# Mutating a minibinder against single-stranded DNA-binding protein 1

The binder covers a face of single-stranded DNA-binding protein 1 made of β-strands, where small hydrophobic side chains lie between polar edges. It also reaches neighbouring loops and the C-terminal tail, which is rich in acidic residues and prolines. The binder has 67 residues and meets this surface with two helices.

Target sequence: MINNVVLIGRLTKDVELRYTPSQVACAQFTLAVNRNFKNQDGQKEADFINCVIWRKSAENLSNWAKKGQLIAITGRIQTRNYENQQGQRVYVTEVVAESFQILEKRDNTANTSSLADSMPDYGPEPDLPF

Starting binder sequence: GPTEEELREMFFGRIQRMMLRLYRQHRRRYPPDSDGFEPRLQRLLTRHGNRARRRFERFLARRAAAQ

This is the structural model for those sequences.
Amino acid sequence: MINNVVLIGRLTKDVELRYTPSQVACAQFTLAVNRNFKNQDGQKEADFINCVIWRKSAENLSNWAKKGQLIAITGRIQTRNYENQQGQRVYVTEVVAESFQILEKRDNTANTSSLADSMPDYGPEPDLPF
Amino acid sequence: GPTEEELREMFFGRIQRMMLRLYRQHRRRYPPDSDGFEPRLQRLLTRHGNRARRRFERFLARRAAAQ
């Protein structure tokens, strides 16, 4: 069974880092993912995808990412549910992000390069057993 | 040898490097403001990400079976 998601979208707000009672870092965030078609007014609509990220990746995302940045993530879809104040079962679908990469800032002015071009290379790929 | 957690961290690092490399290649080929830029990039990252994850999961399964 395959459960693998790749999203490219922009952060809707700055990422707030939180810790569970057991001291596990987590962050919830929302990506605005543009659809590849336009509505009646000629504007592209976006899907707003709820995401969660854990542990060191949550700390890294909260430290480095800002509202409006273009982010790529990989992860998987997970569902959960709870009972609301009216006794109704509410189901929530979210993406559990496993990796992220900031691709570019949201520019206020046109520039000749993106953030991805200005970032240092990671260097040579390590010799991995897989 | 490395723990499963350490292997997963190495895998996530590989995915980060892959996403940035593929983004840079894609942007050289297609204008970033073109209508197809983001959908093509998403398909590219999804294809490579799926392949990389399947390979990594097979590696973990073979390693576990050898224990």

All structures and binding effects described here are computed predictions, and none has been measured. Each mutant is made from, and compared with, the parent sequence, meaning the best design up to that point.

## Asparagine 50 to leucine and phenylalanine 59 to tryptophan

This double mutant is predicted to bind far more tightly than the starting design. On helix 2, Leu50 trades a hydrogen bond to target Asn4 for nonpolar contact with the same residue, while Trp59 lies against target Pro129 and Phe130 as phenylalanine did. Binder Glu5 also gains a salt bridge to target Arg55. Neither mutation can take the credit alone, and both enter the parent sequence.

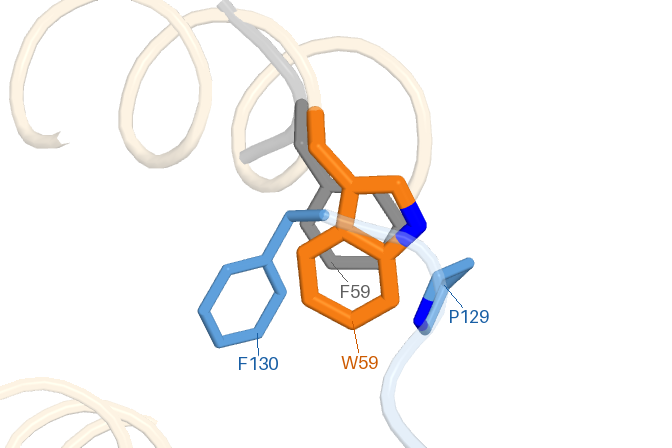
Phenylalanine 59 to tryptophan beside target Pro129 and Phe130, with the old side chain gray, the new one orange and target residues blue. The close-ups each come from a single predicted structure, whose polar contacts are dashed; the discussion ignores those that don't recur across predictions.

## Leucine 41 to isoleucine

With isoleucine at position 41, predicted affinity falls sharply. Both side chains reach from helix 2 to target Ile8, so that contact does not explain the loss. Isoleucine branches next to the backbone and may fit this helical site poorly. Leu41 stays.

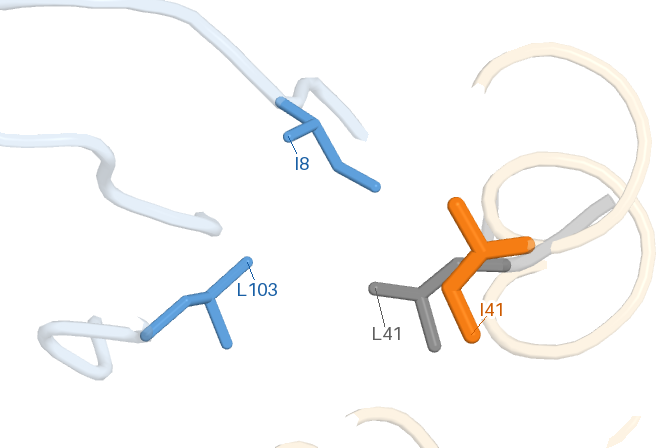
Leucine 41 to isoleucine near target Ile8 and Leu103.

## Methionine 10 to arginine and leucine 45 to lysine

The modelled complex with this mutant holds together far less tightly than the parent's. Binder Met10 originally rests on target Pro126 and Leu128, and binder Leu45 on target Val6. The mutant cannot be placed reliably, so its contacts are unknown. Putting charges against two nonpolar patches is a plausible cause, and both mutations are dropped.

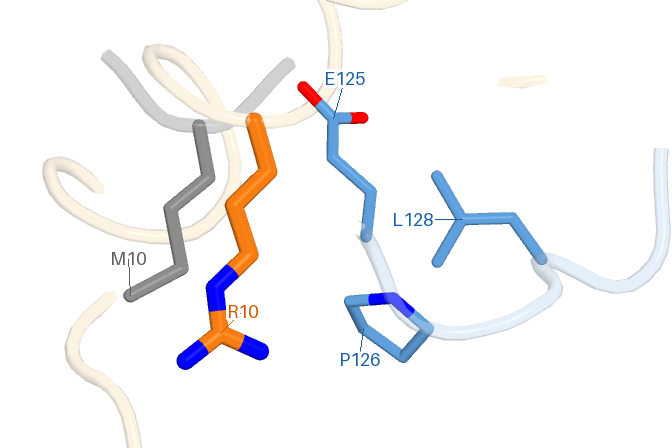
Methionine 10 to arginine near target Glu125, Pro126 and Leu128.

## Phenylalanine 12 to asparagine and tryptophan 59 to phenylalanine

The complex bearing this pair is expected to be looser than the parent's. On helix 1, Asn12 hydrogen-bonds to target Ser99 but gives up the ring's contact with target Glu98. Binder Phe59 still meets target Pro129 and Phe130. The smaller side chains may bury less surface in this setting, though their effects cannot be separated. The parent sequence is kept.

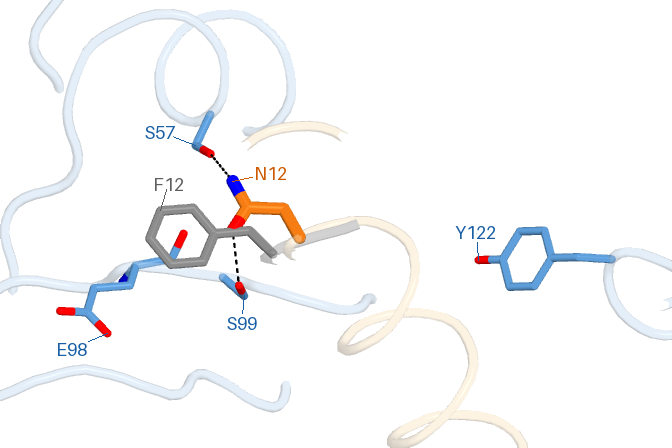
Phenylalanine 12 to asparagine among target Ser57, Glu98, Ser99 and Tyr122.

## Isoleucine 15 to asparagine and leucine 50 to asparagine

These mutations greatly weaken predicted binding. In the parent, Ile15 sits against target Thr74 and Ser99, and Leu50 against target Asn4. No dependable arrangement emerges for the mutant. Losing a hydrophobic side chain from each helix probably loosens the hold on the strand face, and neither change is retained.

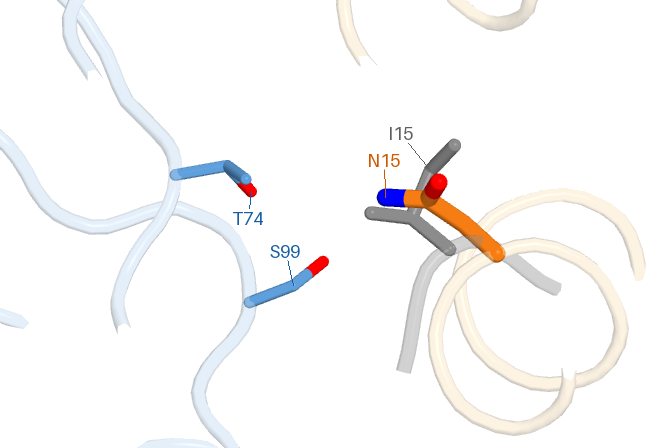
Isoleucine 15 to asparagine, laid onto the parent's pose, beside target Thr74 and Ser99.

## Leucine 45 to alanine

With this single mutation, the computed interaction is reinforced. Binder Leu45 touches target Val6, whereas Ala45 touches target Ile8. On helix 1, Met19 now reaches target Val6 and Tyr23 reaches target Leu70. A small, helix-favoring residue may let both helices settle onto the strands. Ala45 joins Leu50 and Trp59 in the parent sequence.

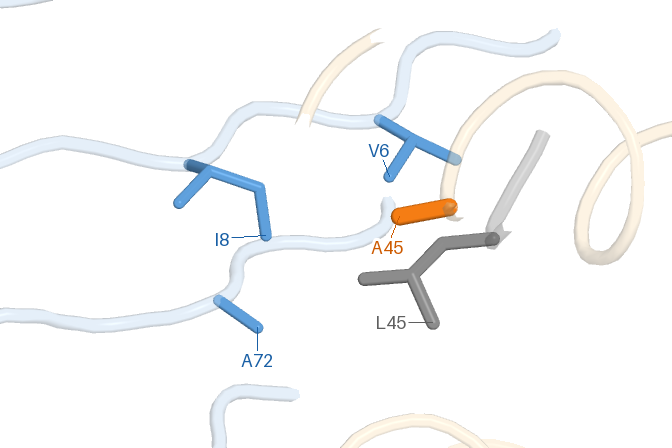
Leucine 45 to alanine facing target Val6, Ile8 and Ala72.

## Phenylalanine 12 to glutamine

Taken alone, the glutamine mutant is predicted to bind about as tightly as the parent sequence. Binder Gln12 preserves the contacts with target Glu98 and Ser99 and adds a hydrogen bond to the serine. This polar edge apparently does not require an aromatic ring. With no clear gain, the mutation is set aside.

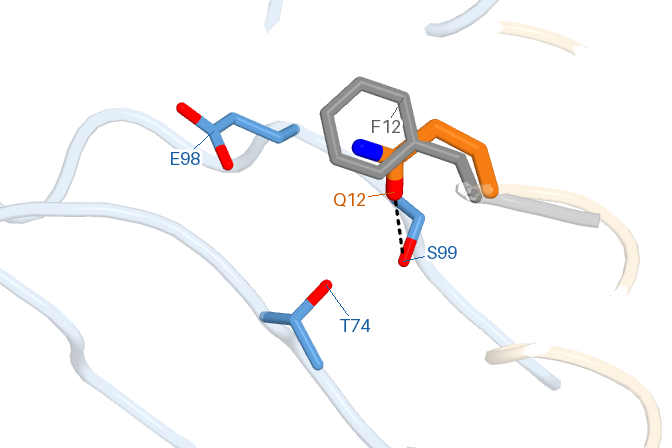
Phenylalanine 12 to glutamine beside target Thr74, Glu98 and Ser99.

## Alanine 45 to leucine and glycine 49 to tyrosine

With these two mutations, modelled affinity stays about where it was. Binder Leu45 keeps alanine's contact with target Ile8. Where binder Gly49 only grazes the surface, Tyr49 covers target Asn4, Val6 and Thr74, but binder Met19 loses target Val6. The ring may offset the cost of restoring leucine. The parent sequence is unchanged.

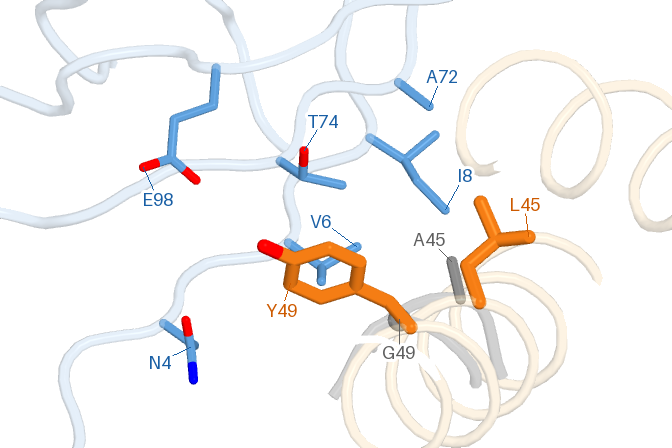
Glycine 49 to tyrosine and alanine 45 to leucine near target Asn4, Val6, Ile8 and Thr74.

## Aspartate 35 to alanine

The complex with this mutant is computed to be about as tight as the parent's. Asp35, in the binder's loop, forms salt bridges with target Lys38 and Lys44, while alanine merely brushes the latter. Such ion pairs may add little when water competes for the charges. Asp35 remains.

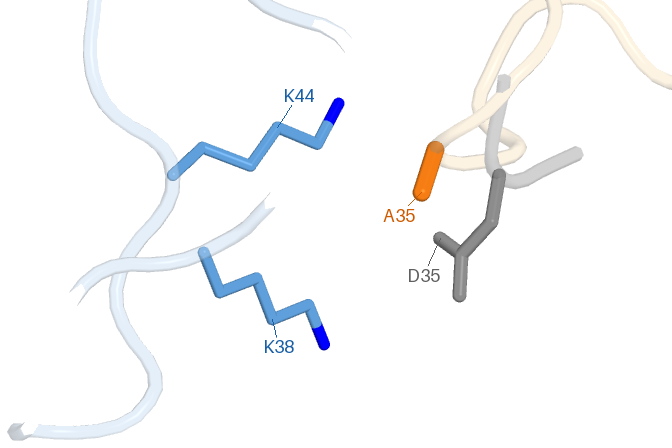
Aspartate 35 to alanine near target Lys38 and Lys44.

## Methionine 10 to alanine and methionine 19 to isoleucine

The complex carrying both helix 1 mutations is predicted to be much looser. Binder Ala10 touches target Pro126 in place of Leu128, and binder Ile19 keeps target Ala72 but misses Val6. Methionine's long, flexible chain may supply reach that the replacements lack, at either site or both. The methionines are kept.

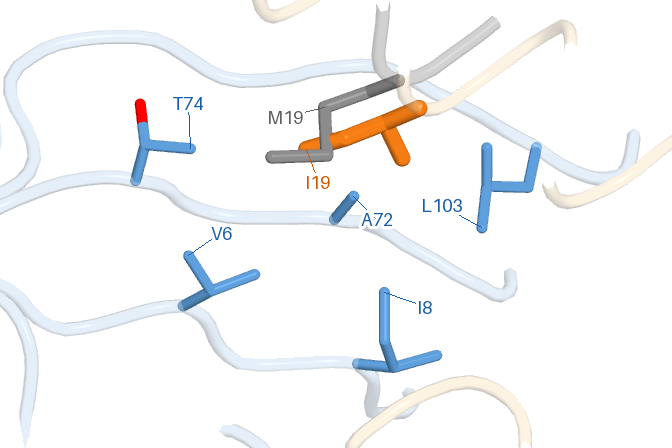
Methionine 19 to isoleucine among target Val6, Ile8, Ala72, Thr74 and Leu103.

## Phenylalanine 12 to asparagine and tryptophan 59 to phenylalanine, with Ala45

On the current parent, this pair strengthens predicted binding. Binder Asn12 replaces the ring's contact with target Glu98 by a hydrogen bond to that residue's backbone, and stays against target Ser99. Binder Phe59 keeps target Pro129 and Phe130, and binder Met10 and Arg14 gain contact with that terminal ring.

The same pair is unfavorable alongside Leu45, so its effect depends on position 45, perhaps because alanine seats the helices differently. Both mutations enter the parent sequence.

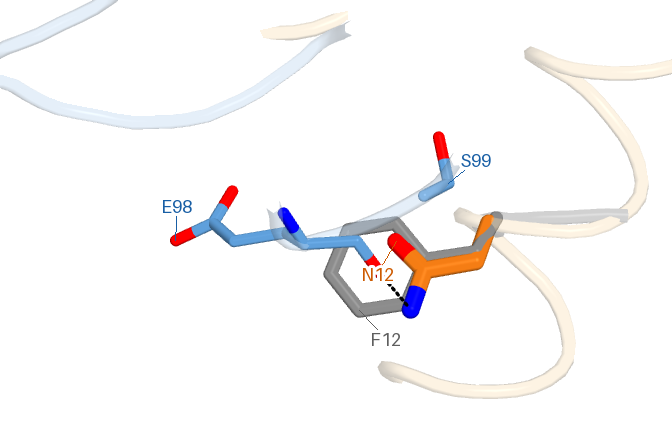
Phenylalanine 12 to asparagine beside target Glu98 and Ser99.

## Glutamine 16 to tyrosine and glutamine 42 to tryptophan

These mutations severely undermine the modelled interaction. In the parent, Gln16 hydrogen-bonds to the backbone of target Phe100, and Gln42 to the backbone of target Val6 and Ile8. The mutant's position on the target is uncertain. Bulky rings probably cannot reproduce the amides' bonds to the strands, and both glutamines stay.

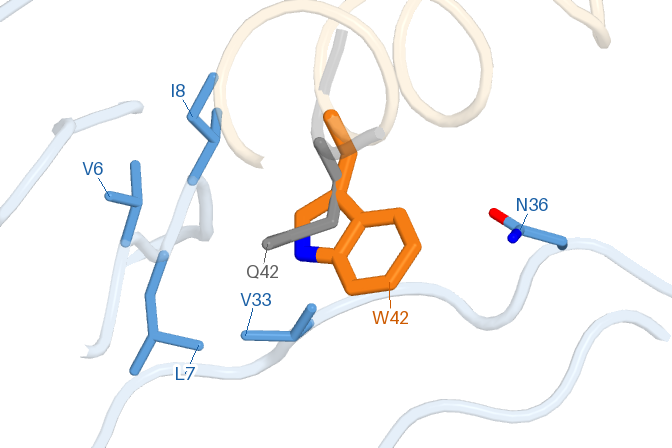
Glutamine 42 to tryptophan near target Val6, Leu7, Ile8, Val33 and Asn36.

## Arginine 55 to tryptophan

Taken alone, this mutant is expected to bind less tightly than the parent sequence. Binder Arg55 scarcely reaches target Phe130, while Trp55 lies against both Pro129 and Phe130. However, the binder shifts, and its Arg14 loses a salt bridge to target Glu125 and a hydrogen bond to the Phe130 backbone. The added ring seems to disrupt more than it supplies, and is not kept.

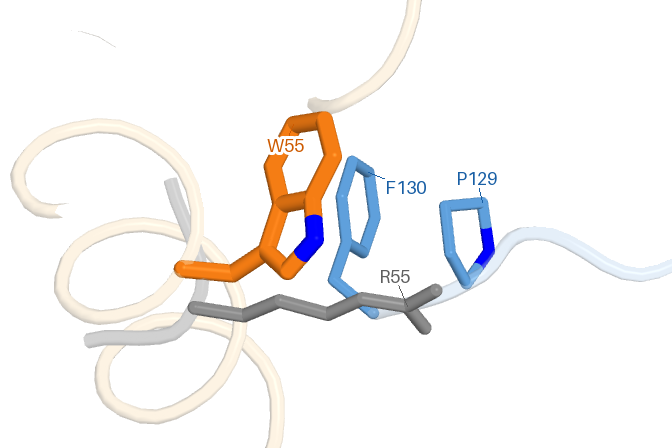
Arginine 55 to tryptophan beside target Pro129 and Phe130.

## Arginine 14 to lysine and phenylalanine 56 to lysine

With the two lysines, predicted affinity drops steeply. Binder Arg14 engages target Glu125, Leu128 and Phe130, but Lys14 finds no lasting partner despite having the same charge. Binder Lys56 exchanges contact with target Phe130 for a salt bridge to target Glu98, and the binder moves. A weakened grip on the tail is the likely cause. Both mutations are dropped.

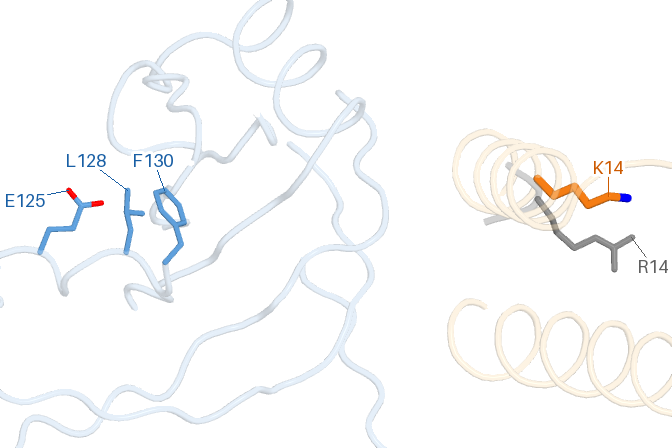
Arginine 14 to lysine near target Glu125, Leu128 and Phe130.

## Arginine 17 to glycine and glutamate 38 to glycine

The two glycines greatly weaken computed binding. Binder Arg17 lies along target Tyr122 and Glu125, while binder Glu38 pairs with target Arg10, hydrogen-bonds to Asn34 and touches Leu70. Neither glycine holds a stable contact, and their flexibility may also destabilize the helices. The parent sequence stands.

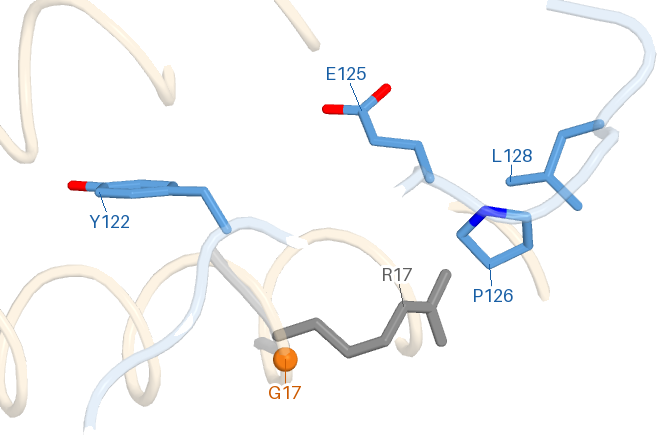
Arginine 17 to glycine near target Tyr122, Glu125, Pro126 and Leu128.

## Glutamine 16 to valine

With valine here, the predicted interaction is badly undermined. Binder Val16 touches target Gln101 and Tyr122, but its side chain cannot make glutamine's hydrogen bond to the backbone of target Phe100. That loss is a likely cause, although valine's low helix preference may contribute. Gln16 is retained.

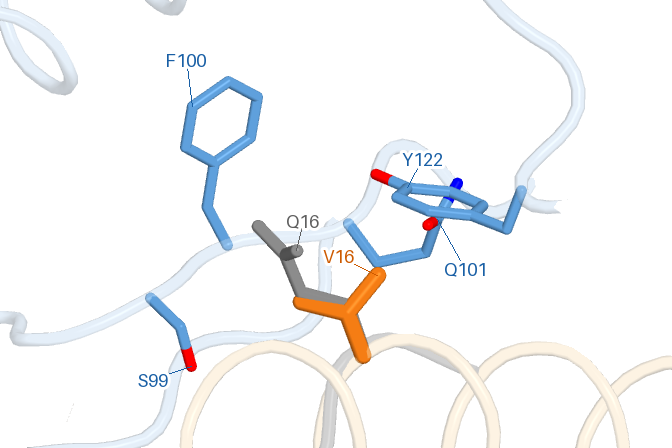
Glutamine 16 to valine beside target Ser99, Phe100, Gln101 and Tyr122.

## The resulting design and what the target favors

The best design carries phenylalanine 12 to asparagine, leucine 45 to alanine and asparagine 50 to leucine, with position 59 back at phenylalanine. It is predicted to bind far better than the start, and its interface is modelled with confidence.

Final binder sequence: GPTEEELREMFNGRIQRMMLRLYRQHRRRYPPDSDGFEPRLQRLATRHGLRARRRFERFLARRAAAQ

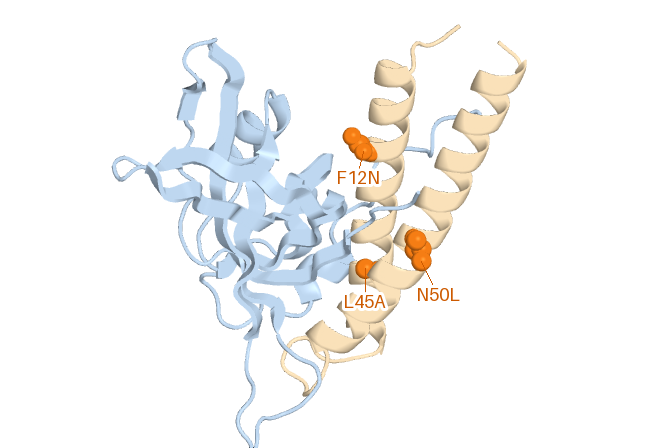
The final complex, with the target pale blue, the binder pale orange and side chains that differ from the start as orange spheres.

Over the target's strands, the predictions favor hydrophobic binder residues of the right shape: Ile15, Met19, Leu41 and a small Ala45, with Leu50 alongside. They also favor amides that bond to the target's backbone, most clearly Gln16 and probably Gln42. Binder position 12 accepts an amide when Ala45 is present.

Along the target's tail, the favored binder offers Met10, Phe11, Phe56 and Phe59 to target Phe130, and Arg14, Arg17 and Arg24 to the acidic stretch. Support for these comes from paired mutations or contacts alone. The binder's loop salt bridges at Asp35 appear dispensable.

The predictions argue against charges on the nonpolar patches, isoleucine at 41, valine at 16, glycines replacing helical contact residues, and large rings that displace backbone hydrogen bonds or disturb the hold on the tail.